Engineer: The target is an anti-sigma factor antagonist from Desulfovibrionaceae: MENLTIKRLGGALLLKYAGEITLEMTADLKRRLEAELGEGEGQVRAVVIDLSAVPFMDSSGIGFLVSCNTRMKSSGKAFYLYQLSPAVEKTLGLVQLLGFFSVLPDETALTGVCE

The starting nanobody, numbered sequentially like the target, is: QVQLVESGGGLVQAGGSLRLSCAASGRTSSIIAMGWFRQAPGKERESVAAILIEDGITHYADSVKGRFTISRDNSKNTVYLQMNSLKPEDTAVYYCAALSADSNGGEDLFDYWGQGTQVTVSS

Modelled complex:
Amino acid sequence: MENLTIKRLGGALLLKYAGEITLEMTADLKRRLEAELGEGEGQVRAVVIDLSAVPFMDSSGIGFLVSCNTRMKSSGKAFYLYQLSPAVEKTLGLVQLLGFFSVLPDETALTGVCE
Amino acid sequence: QVQLVESGGGLVQAGGSLRLSCAASGRTSSIIAMGWFRQAPGKERESVAAILIEDGITHYADSVKGRFTISRDNSKNTVYLQMNSLKPEDTAVYYCAALSADSNGGEDLFDYWGQGTQVTVSS
Repeated sequence: MENLTIKRLGGALLLKYAGEITLEMTADLKRRLEAELGEGEGQVRAVVIDLSAVPFMDSSGIGFLVSCNTRMKSSGKAFYLYQLSPAVEKTLGLVQLLGFFSVLPDETALTGVCE
Repeated sequence: QVQLVESGGGLVQAGGSLRLSCAASGRTSSIIAMGWFRQAPGKERESVAAILIEDGITHYADSVKGRFTISRDNSKNTVYLQMNSLKPEDTAVYYCAALSADSNGGEDLFDYWGQGTQVTVSS
């Protein structure tokens, strides 16, 4: 998946995906995230997803984001969105789920969760 | 593989109350969120309220905040919409919808939809 960047920065796993988030992509994103979380016992305390380069997201994308948040919370870990494209922000707003997520307001907040 | 059945719609005078119910059946363990949507004649369908099934966290459209309450039944996979202080502009077909962790995608944003129940608020 060449449109996906995954970095481990301190206690955080930072994901950035560029492209549409639809069923095919969510299957790959889920698999990739599971591998990164499964390998790092106790090292990952937060997942941060940068969605600034996502021009479209459907219900599978919404399901992926909600599922990630639920899984991290159930493990005592944090889940953040960093940047939302206008399309993602609108899509989450249309289903009343935008307020569900913790959105990091700036790069200083991002740096703080990576420590 | 999830079926949603709404009930509780009807005719009510302005200022009155109604309680809608949505019963989910089938493979309900995959449901991670449920919500209520409404569509008035000649208008686009709009979101009204949503609830996260695991946590019970709720969110509302500004137009209904403080008047409507979404809730869930822990044991029966049933979601409710308590609608108080109803106004004629709340008149619409109300749809229950569910989002699955195993979503197949689609432009409707939620995976499963009920047939809808009519709410009519007379002045």

Analyst: All structures and binding outcomes here are computed predictions, not assay measurements.

Engineer: The first step puts serine in place of the binder's Asp55 and glycine in place of its Ser103. Asp55, in CDR2, forms a salt bridge with the target's Lys73, while Ser103, in CDR3, hydrogen-bonds to the target's Ser59 and the backbone of Ser60. What's the likely effect?

Analyst: Likely a large loss in binding, and the variant cannot be placed reliably on the target. Removing a charge and a hydroxyl may cost polar contacts in both loops, but neither substitution can be blamed individually. The starting design remains the parent sequence, the best so far.

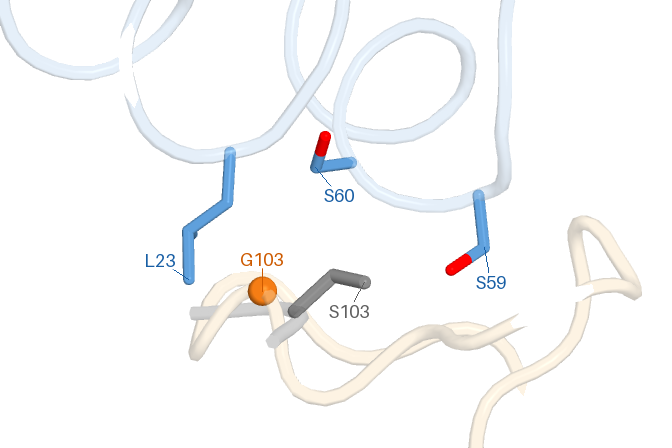
Glycine in place of Ser103, overlaid on the parent's pose near the target's Leu23, Ser59 and Ser60, with the old side chain gray, the new one orange and target residues blue. Here and below, any dashes link polar atoms that lie close in one sampled model; the discussion ignores those that don't recur across predictions.

Engineer: Take glutamine in place of Asp55 alone, the partner of the target's Lys73. Does that variant bind less well than the parent sequence?

Analyst: Yes, far less well in the prediction, with no dependable binding position, so it is dropped. Neutral glutamine cannot form the salt bridge, which may matter in this particular parent, though its extra length could also be responsible.

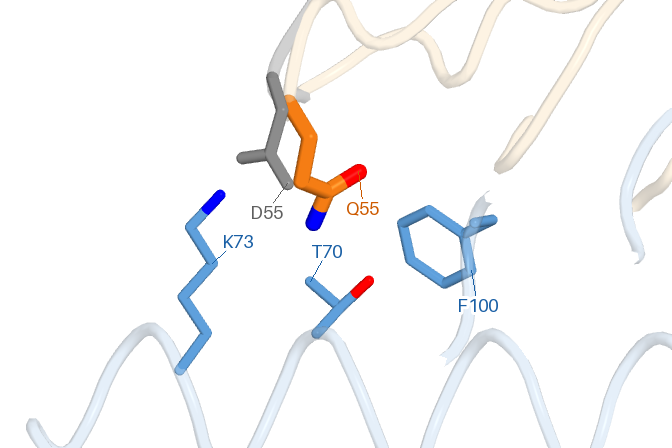
Glutamine in place of Asp55, overlaid on the parent's pose near the target's Thr70, Lys73 and Phe100.

Engineer: Gly106 in CDR3 hydrogen-bonds through its backbone to the target's Ser59. Briefly, what is the expected effect of arginine in its place?

Analyst: It is expected to diminish binding sharply, and no credible complex emerges. A long, charged side chain may crowd a loop that comes this close to the target. Gly106 stays.

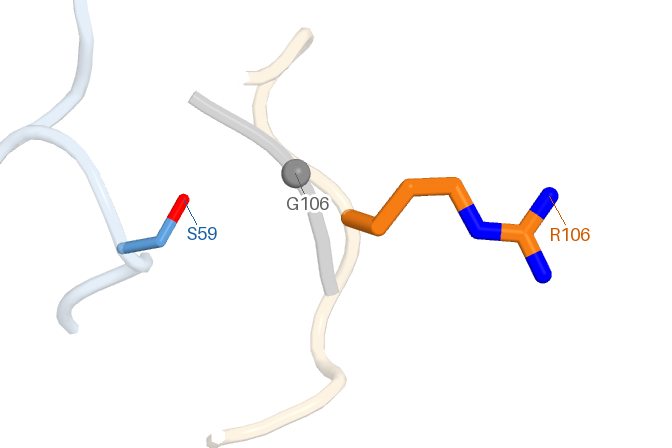
Arginine in place of Gly106, with the target's Ser59.

Engineer: Say we put tyrosine in place of Asn104, a CDR3 residue that just grazes the target's Leu23. Gain, loss, or no real change?

Analyst: A large predicted loss, with the binder's placement uncertain. So faint an original contact doesn't explain that, although a bulky ring might disturb the loop around it. Asn104 stays.

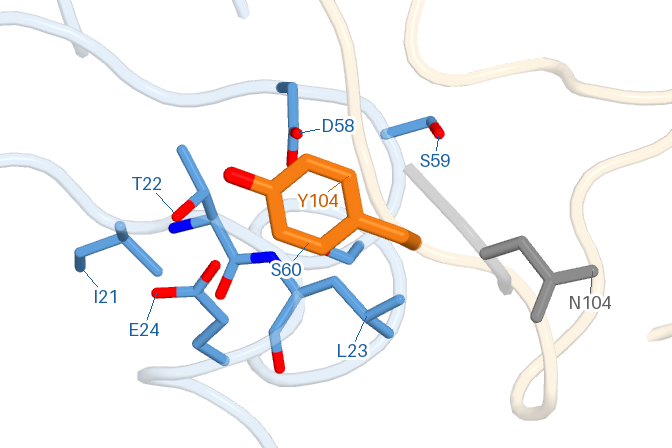
Tyrosine in place of Asn104, overlaid on the parent's pose near the target's Leu23, Asp58, Ser59 and Ser60.

Engineer: Ile32 in CDR1 rests against Gly63 and Val66 on a target helix. What's the likely effect of phenylalanine in its place?

Analyst: Likely a loss in binding, without a trustworthy arrangement of the two proteins. The target's glycine has no side chain and lets a hydrophobic group approach the helix closely, but a rigid ring may be too large for the space. The parent sequence stands.

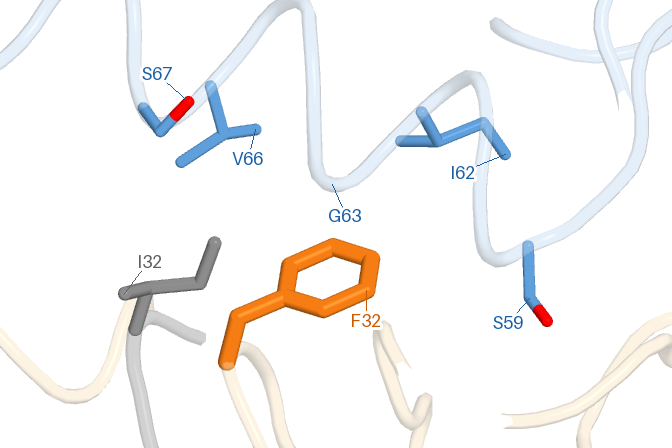
Phenylalanine in place of Ile32, with the target's Ile62, Gly63, Val66 and Ser67.

Engineer: Phe110 in CDR3 lies against the target's Val95 and Leu97. With asparagine in its place, does the variant bind less well?

Analyst: Yes, it is predicted to bind far less well, and it finds no convincing position. A small polar amide is presumably a poor cover for those hydrophobic side chains. Phe110 is kept.

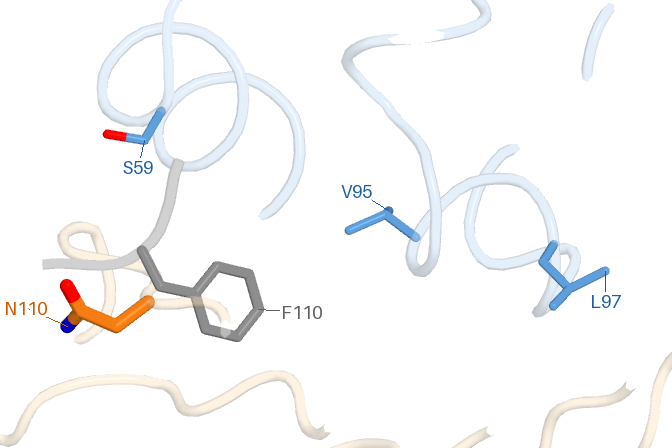
Asparagine in place of Phe110, with the target's Ser59, Val95 and Leu97.

Engineer: What is the expected effect of leucine in place of Ile32, the residue against the target's Gly63 and Val66?

Analyst: It is expected to enhance binding, and Leu32 enters the parent sequence. It touches the same target residues, so the contacts alone don't explain the gain. Leucine has isoleucine's size but branches farther from the backbone, which may fit the helix surface better.

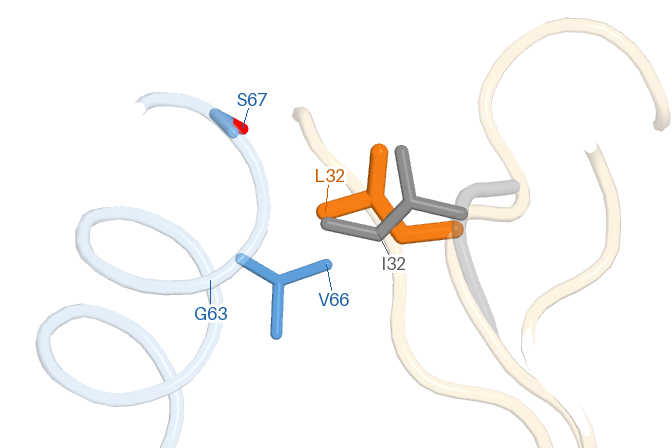
Leucine in place of Ile32, with the target's Gly63, Val66 and Ser67.

Engineer: Say we put glutamine in place of Asn104, at the fringe of the target's Leu23. Gain, loss, or no real change?

Analyst: No real change is predicted, so Asn104 stays. Glutamine brushes the target's Leu23 just as lightly. Unlike tyrosine, a slightly longer amide seems to be tolerated here, but it adds nothing.

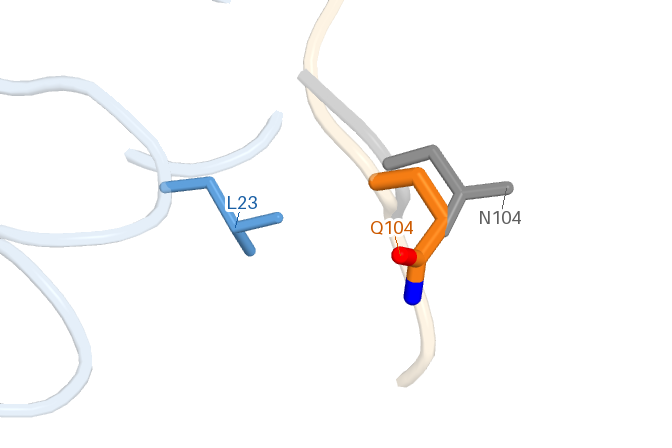
Glutamine in place of Asn104, with the target's Leu23.

Engineer: The next step combines phenylalanine in place of Leu32 with threonine in place of Asp55. Leu32 meets the target's Gly63 and Val66, and in this parent Asp55 only skims the target's Lys73. What's the likely effect?

Analyst: Likely a large loss in binding, with no reliable model of the complex, and neither is adopted. Phenylalanine is a suspect, having already fared poorly at position 32, but this pair cannot separate its effect from threonine's.

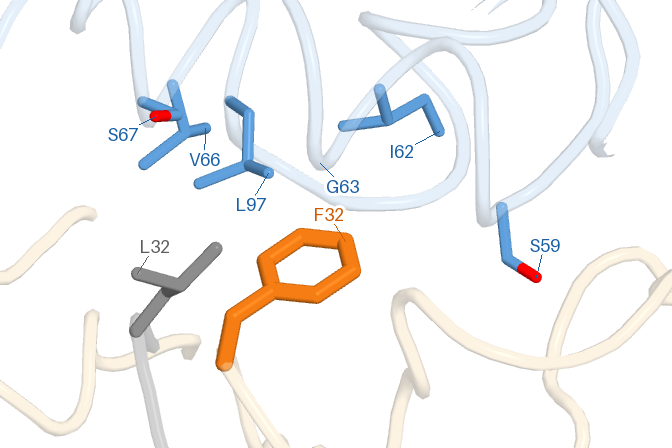
Phenylalanine in place of Leu32, with the target's Ile62, Gly63, Val66 and Ser67.

Engineer: With threonine in place of Leu32, facing the same Gly63 and Val66 of the target, does the variant bind less well?

Analyst: Yes, far less well by prediction, and where it would sit is unclear. Threonine is shorter and partly polar, so it probably covers this patch poorly. Position 32 seems to suit a medium-sized aliphatic side chain, and Leu32 stays.

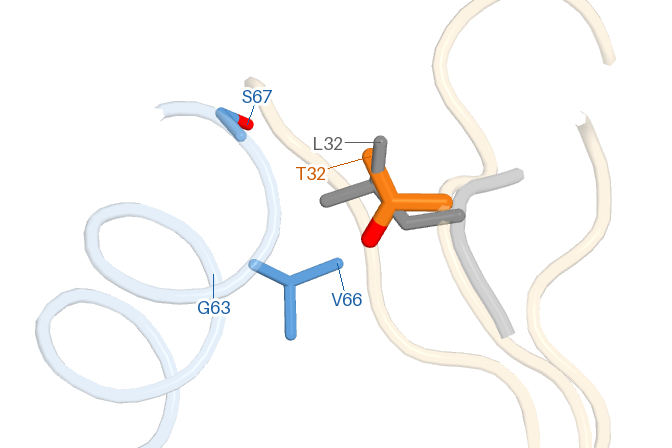
Threonine in place of Leu32, with the target's Gly63, Val66 and Ser67.

Engineer: Ile57 in CDR2 leans on the target's Phe100, and Ala101 in CDR3 makes slight contact with the target's Lys30. What is the expected effect of proline in place of Ile57 together with aspartate in place of Ala101?

Analyst: They are expected to enhance binding, and both join the parent sequence. Pro57 still meets the target's Phe100, Asp101 has no consistent partner, and Leu32 now reaches the target's Ser67. Proline may stiffen CDR2 while offering a nonpolar ring to the aromatic one, but the credit cannot be divided. No salt bridge to the target's Lys30 appears.

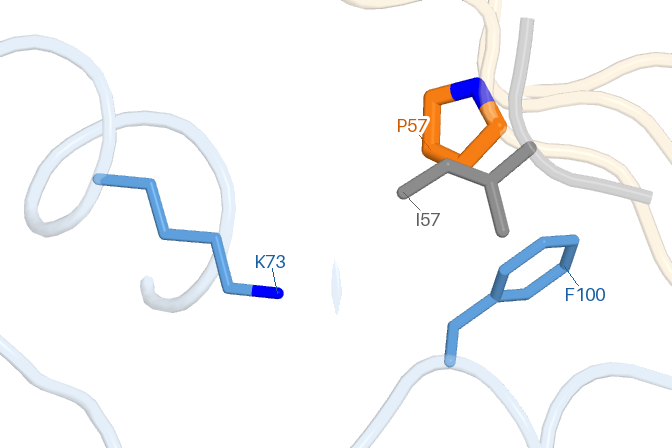
Proline in place of Ile57, with the target's Lys73 and Phe100.

Engineer: Say we put glutamine in place of Asn104 in this new parent, where it still grazes the target's Leu23. Gain, loss, or no real change?

Analyst: Again no real change in predicted binding, and it is not carried forward. The contact remains marginal. Elsewhere, the binder's His59 gains a hydrogen bond to the backbone of the target's Gly99, while Leu32 loses touch with the target's Ser67. The two amides appear interchangeable at this edge.

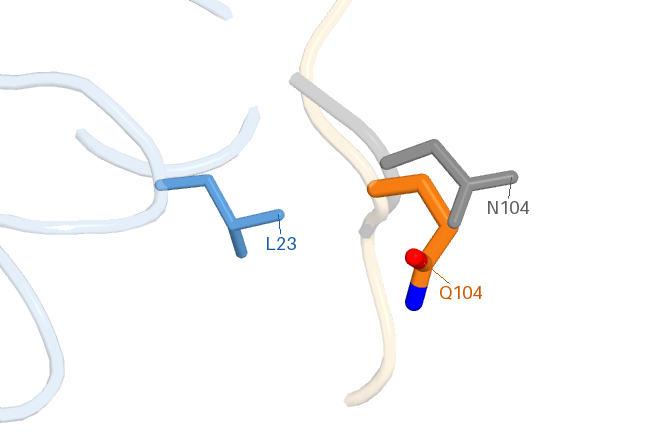
Glutamine in place of Asn104, beside the target's Leu23.

Engineer: Phe110 covers the target's Val95 and Leu97, and its CDR3 neighbor Asp111 hydrogen-bonds to the target's Ser59. What's the likely effect of isoleucine in place of Phe110 plus serine in place of Asp111?

Analyst: Likely a large loss in binding, so both are discarded. Ile110 reaches the target's Val95 but not Leu97, and Ser111 hardly meets the target's Ser59. Gly106 also loses its backbone hydrogen bonds to that serine, and the binder's Leu109 parts from the target's Leu94. The smaller side chains may loosen this whole stretch of CDR3, though their shares are unknown.

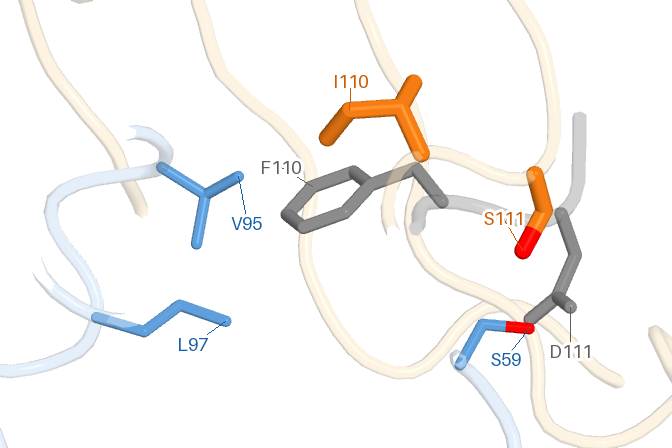
Isoleucine in place of Phe110 and serine in place of Asp111, with the target's Ser59, Val95 and Leu97.

Engineer: Asp55 now only brushes the target's Thr70. With threonine in its place and nothing else changed, does the variant bind less well?

Analyst: No, about as well according to the prediction, and Asp55 is retained. Thr55 makes no lasting contact with the target. The salt bridge is already absent in this parent, which may be why the charge is dispensable here. That also points to Phe32 as the trouble in the earlier pair, although the parent has changed since.

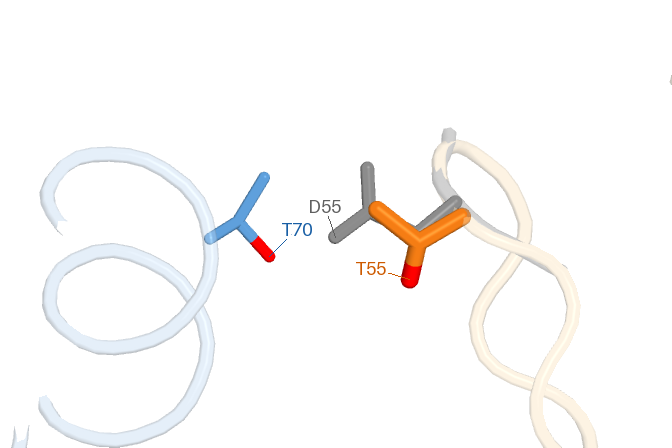
Threonine in place of Asp55, with the target's Thr70.

Engineer: Ala50 in CDR2 nestles against the target's Gln96 and Phe100. What is the expected effect of lysine in its place?

Analyst: It is expected to diminish binding greatly, leaving no well-defined complex. There is probably too little room for lysine, and neither of those target residues offers an opposite charge. Ala50 stays.

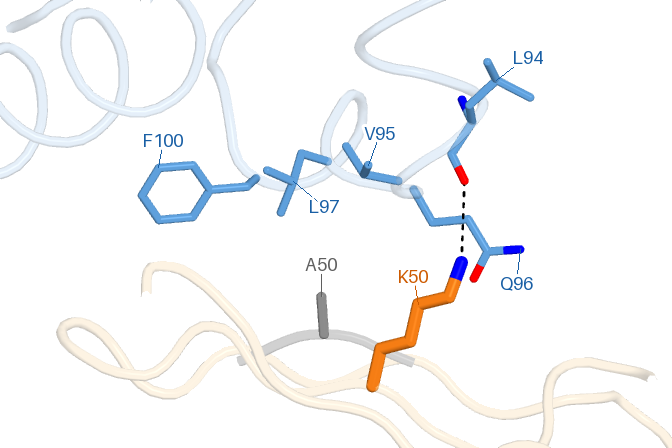
Lysine in place of Ala50, with the target's Val95, Gln96, Leu97 and Phe100.

Engineer: Say we put asparagine in place of Gly106, whose backbone bonds to the target's Ser59, and tryptophan in place of Phe110, which lies on the target's Val95 and Leu97. Gain, loss, or no real change?

Analyst: A predicted loss, so the parent sequence is unchanged. Both new residues preserve the old contacts, so those backbone bonds don't strictly require glycine. However, Ala50 loses the target's Gln96, and Leu109 trades the target's Leu94 for Asp58. Added bulk at either position may shift the fit nearby.

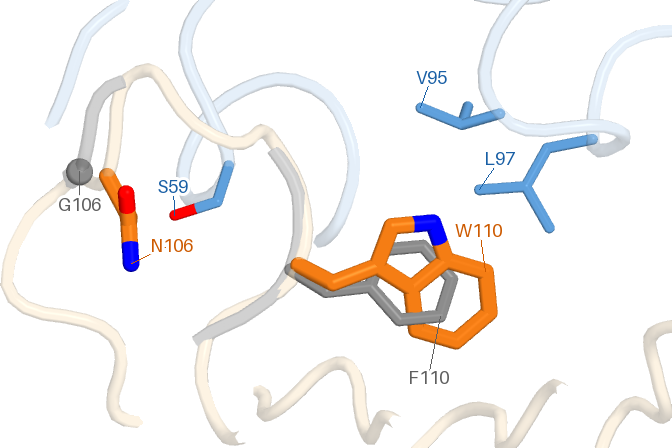
Tryptophan in place of Phe110 and asparagine in place of Gly106, with the target's Ser59, Val95 and Leu97.

Engineer: Leu109 in CDR3 contacts the target's Ile62, Thr91, Leu94 and Val95. What's the likely effect of valine in its place?

Analyst: Likely a gain in binding, and Val109 is adopted. It keeps only the target's Ile62 and Val95, and the binder's Ser47 stops pressing against the target's Gln96. Meanwhile, the binder's His59 gains a hydrogen bond to the backbone of the target's Gly99, and Ser103 settles against the target's Ser59. That hydrogen bond also appeared with Gln104 without benefit, so it is an unlikely sole cause. The smaller hydrophobic side chain may let the loop seat better.

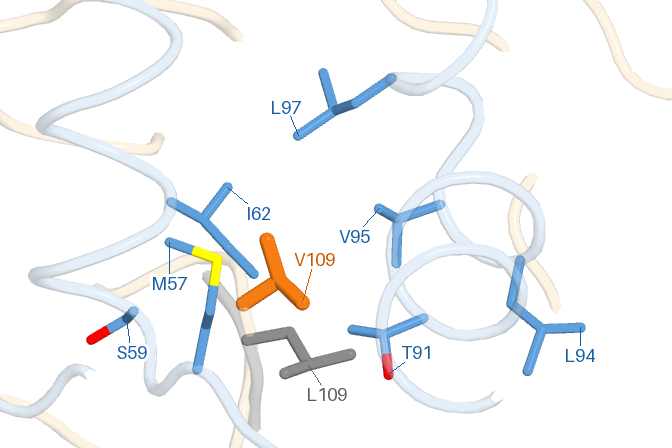
Valine in place of Leu109, with the target's Ile62, Thr91, Leu94 and Val95.

Engineer: Which design is best overall?

Analyst: The one carrying Leu32, Pro57, Asp101 and Val109, which has a confidently modelled interface and is predicted to bind far better than the start. Its sequence is: QVQLVESGGGLVQAGGSLRLSCAASGRTSSILAMGWFRQAPGKERESVAAILIEDGPTHYADSVKGRFTISRDNSKNTVYLQMNSLKPEDTAVYYCAALSDDSNGGEDVFDYWGQGTQVTVSS

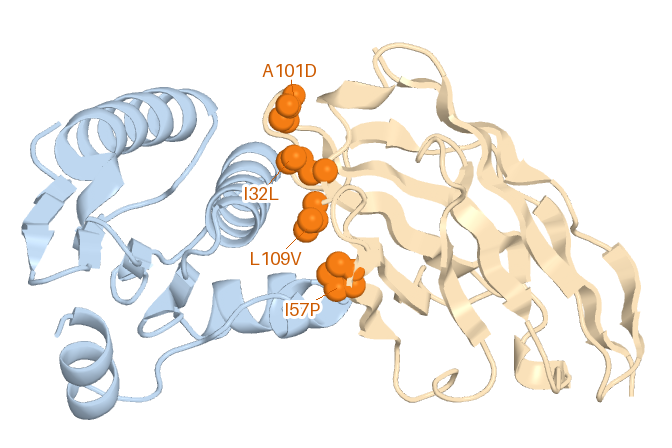
The whole final complex, with the target pale blue, the binder pale orange and the side chains that differ from the start as orange spheres.

Engineer: What does this target want from a binder?

Analyst: The predictions favor closely fitted hydrophobic side chains over its helices. Leucine at binder position 32 suits the surface around the target's Gly63, which the binder's Leu99 also covers. Valine at 109 suits the target's Ile62 and Val95, and phenylalanine at 110 spans the target's Val95 and Leu97. The binder's small Ala50, along with Leu52, Pro57 and His59, surrounds the target's Phe100, though proline's benefit is seen only together with Asp101.

They also favor preserving the hydrogen bonds to the target's Ser59 from the binder's Ser103, Asp111 and Gly106 backbone. The framework contacts persist too, though untested: Phe37 against the target's Val95, and Ser47 bonding to the target's Leu94 backbone and Gln96.

They argue against phenylalanine or threonine at binder position 32, long positive side chains at 50 or 106, tyrosine at 104 and a small polar residue at 110. Glutamine at 104 is tolerated without gain, as is threonine at 55 once the salt bridge is gone. Overall, the predictions favor a good fit over added bulk.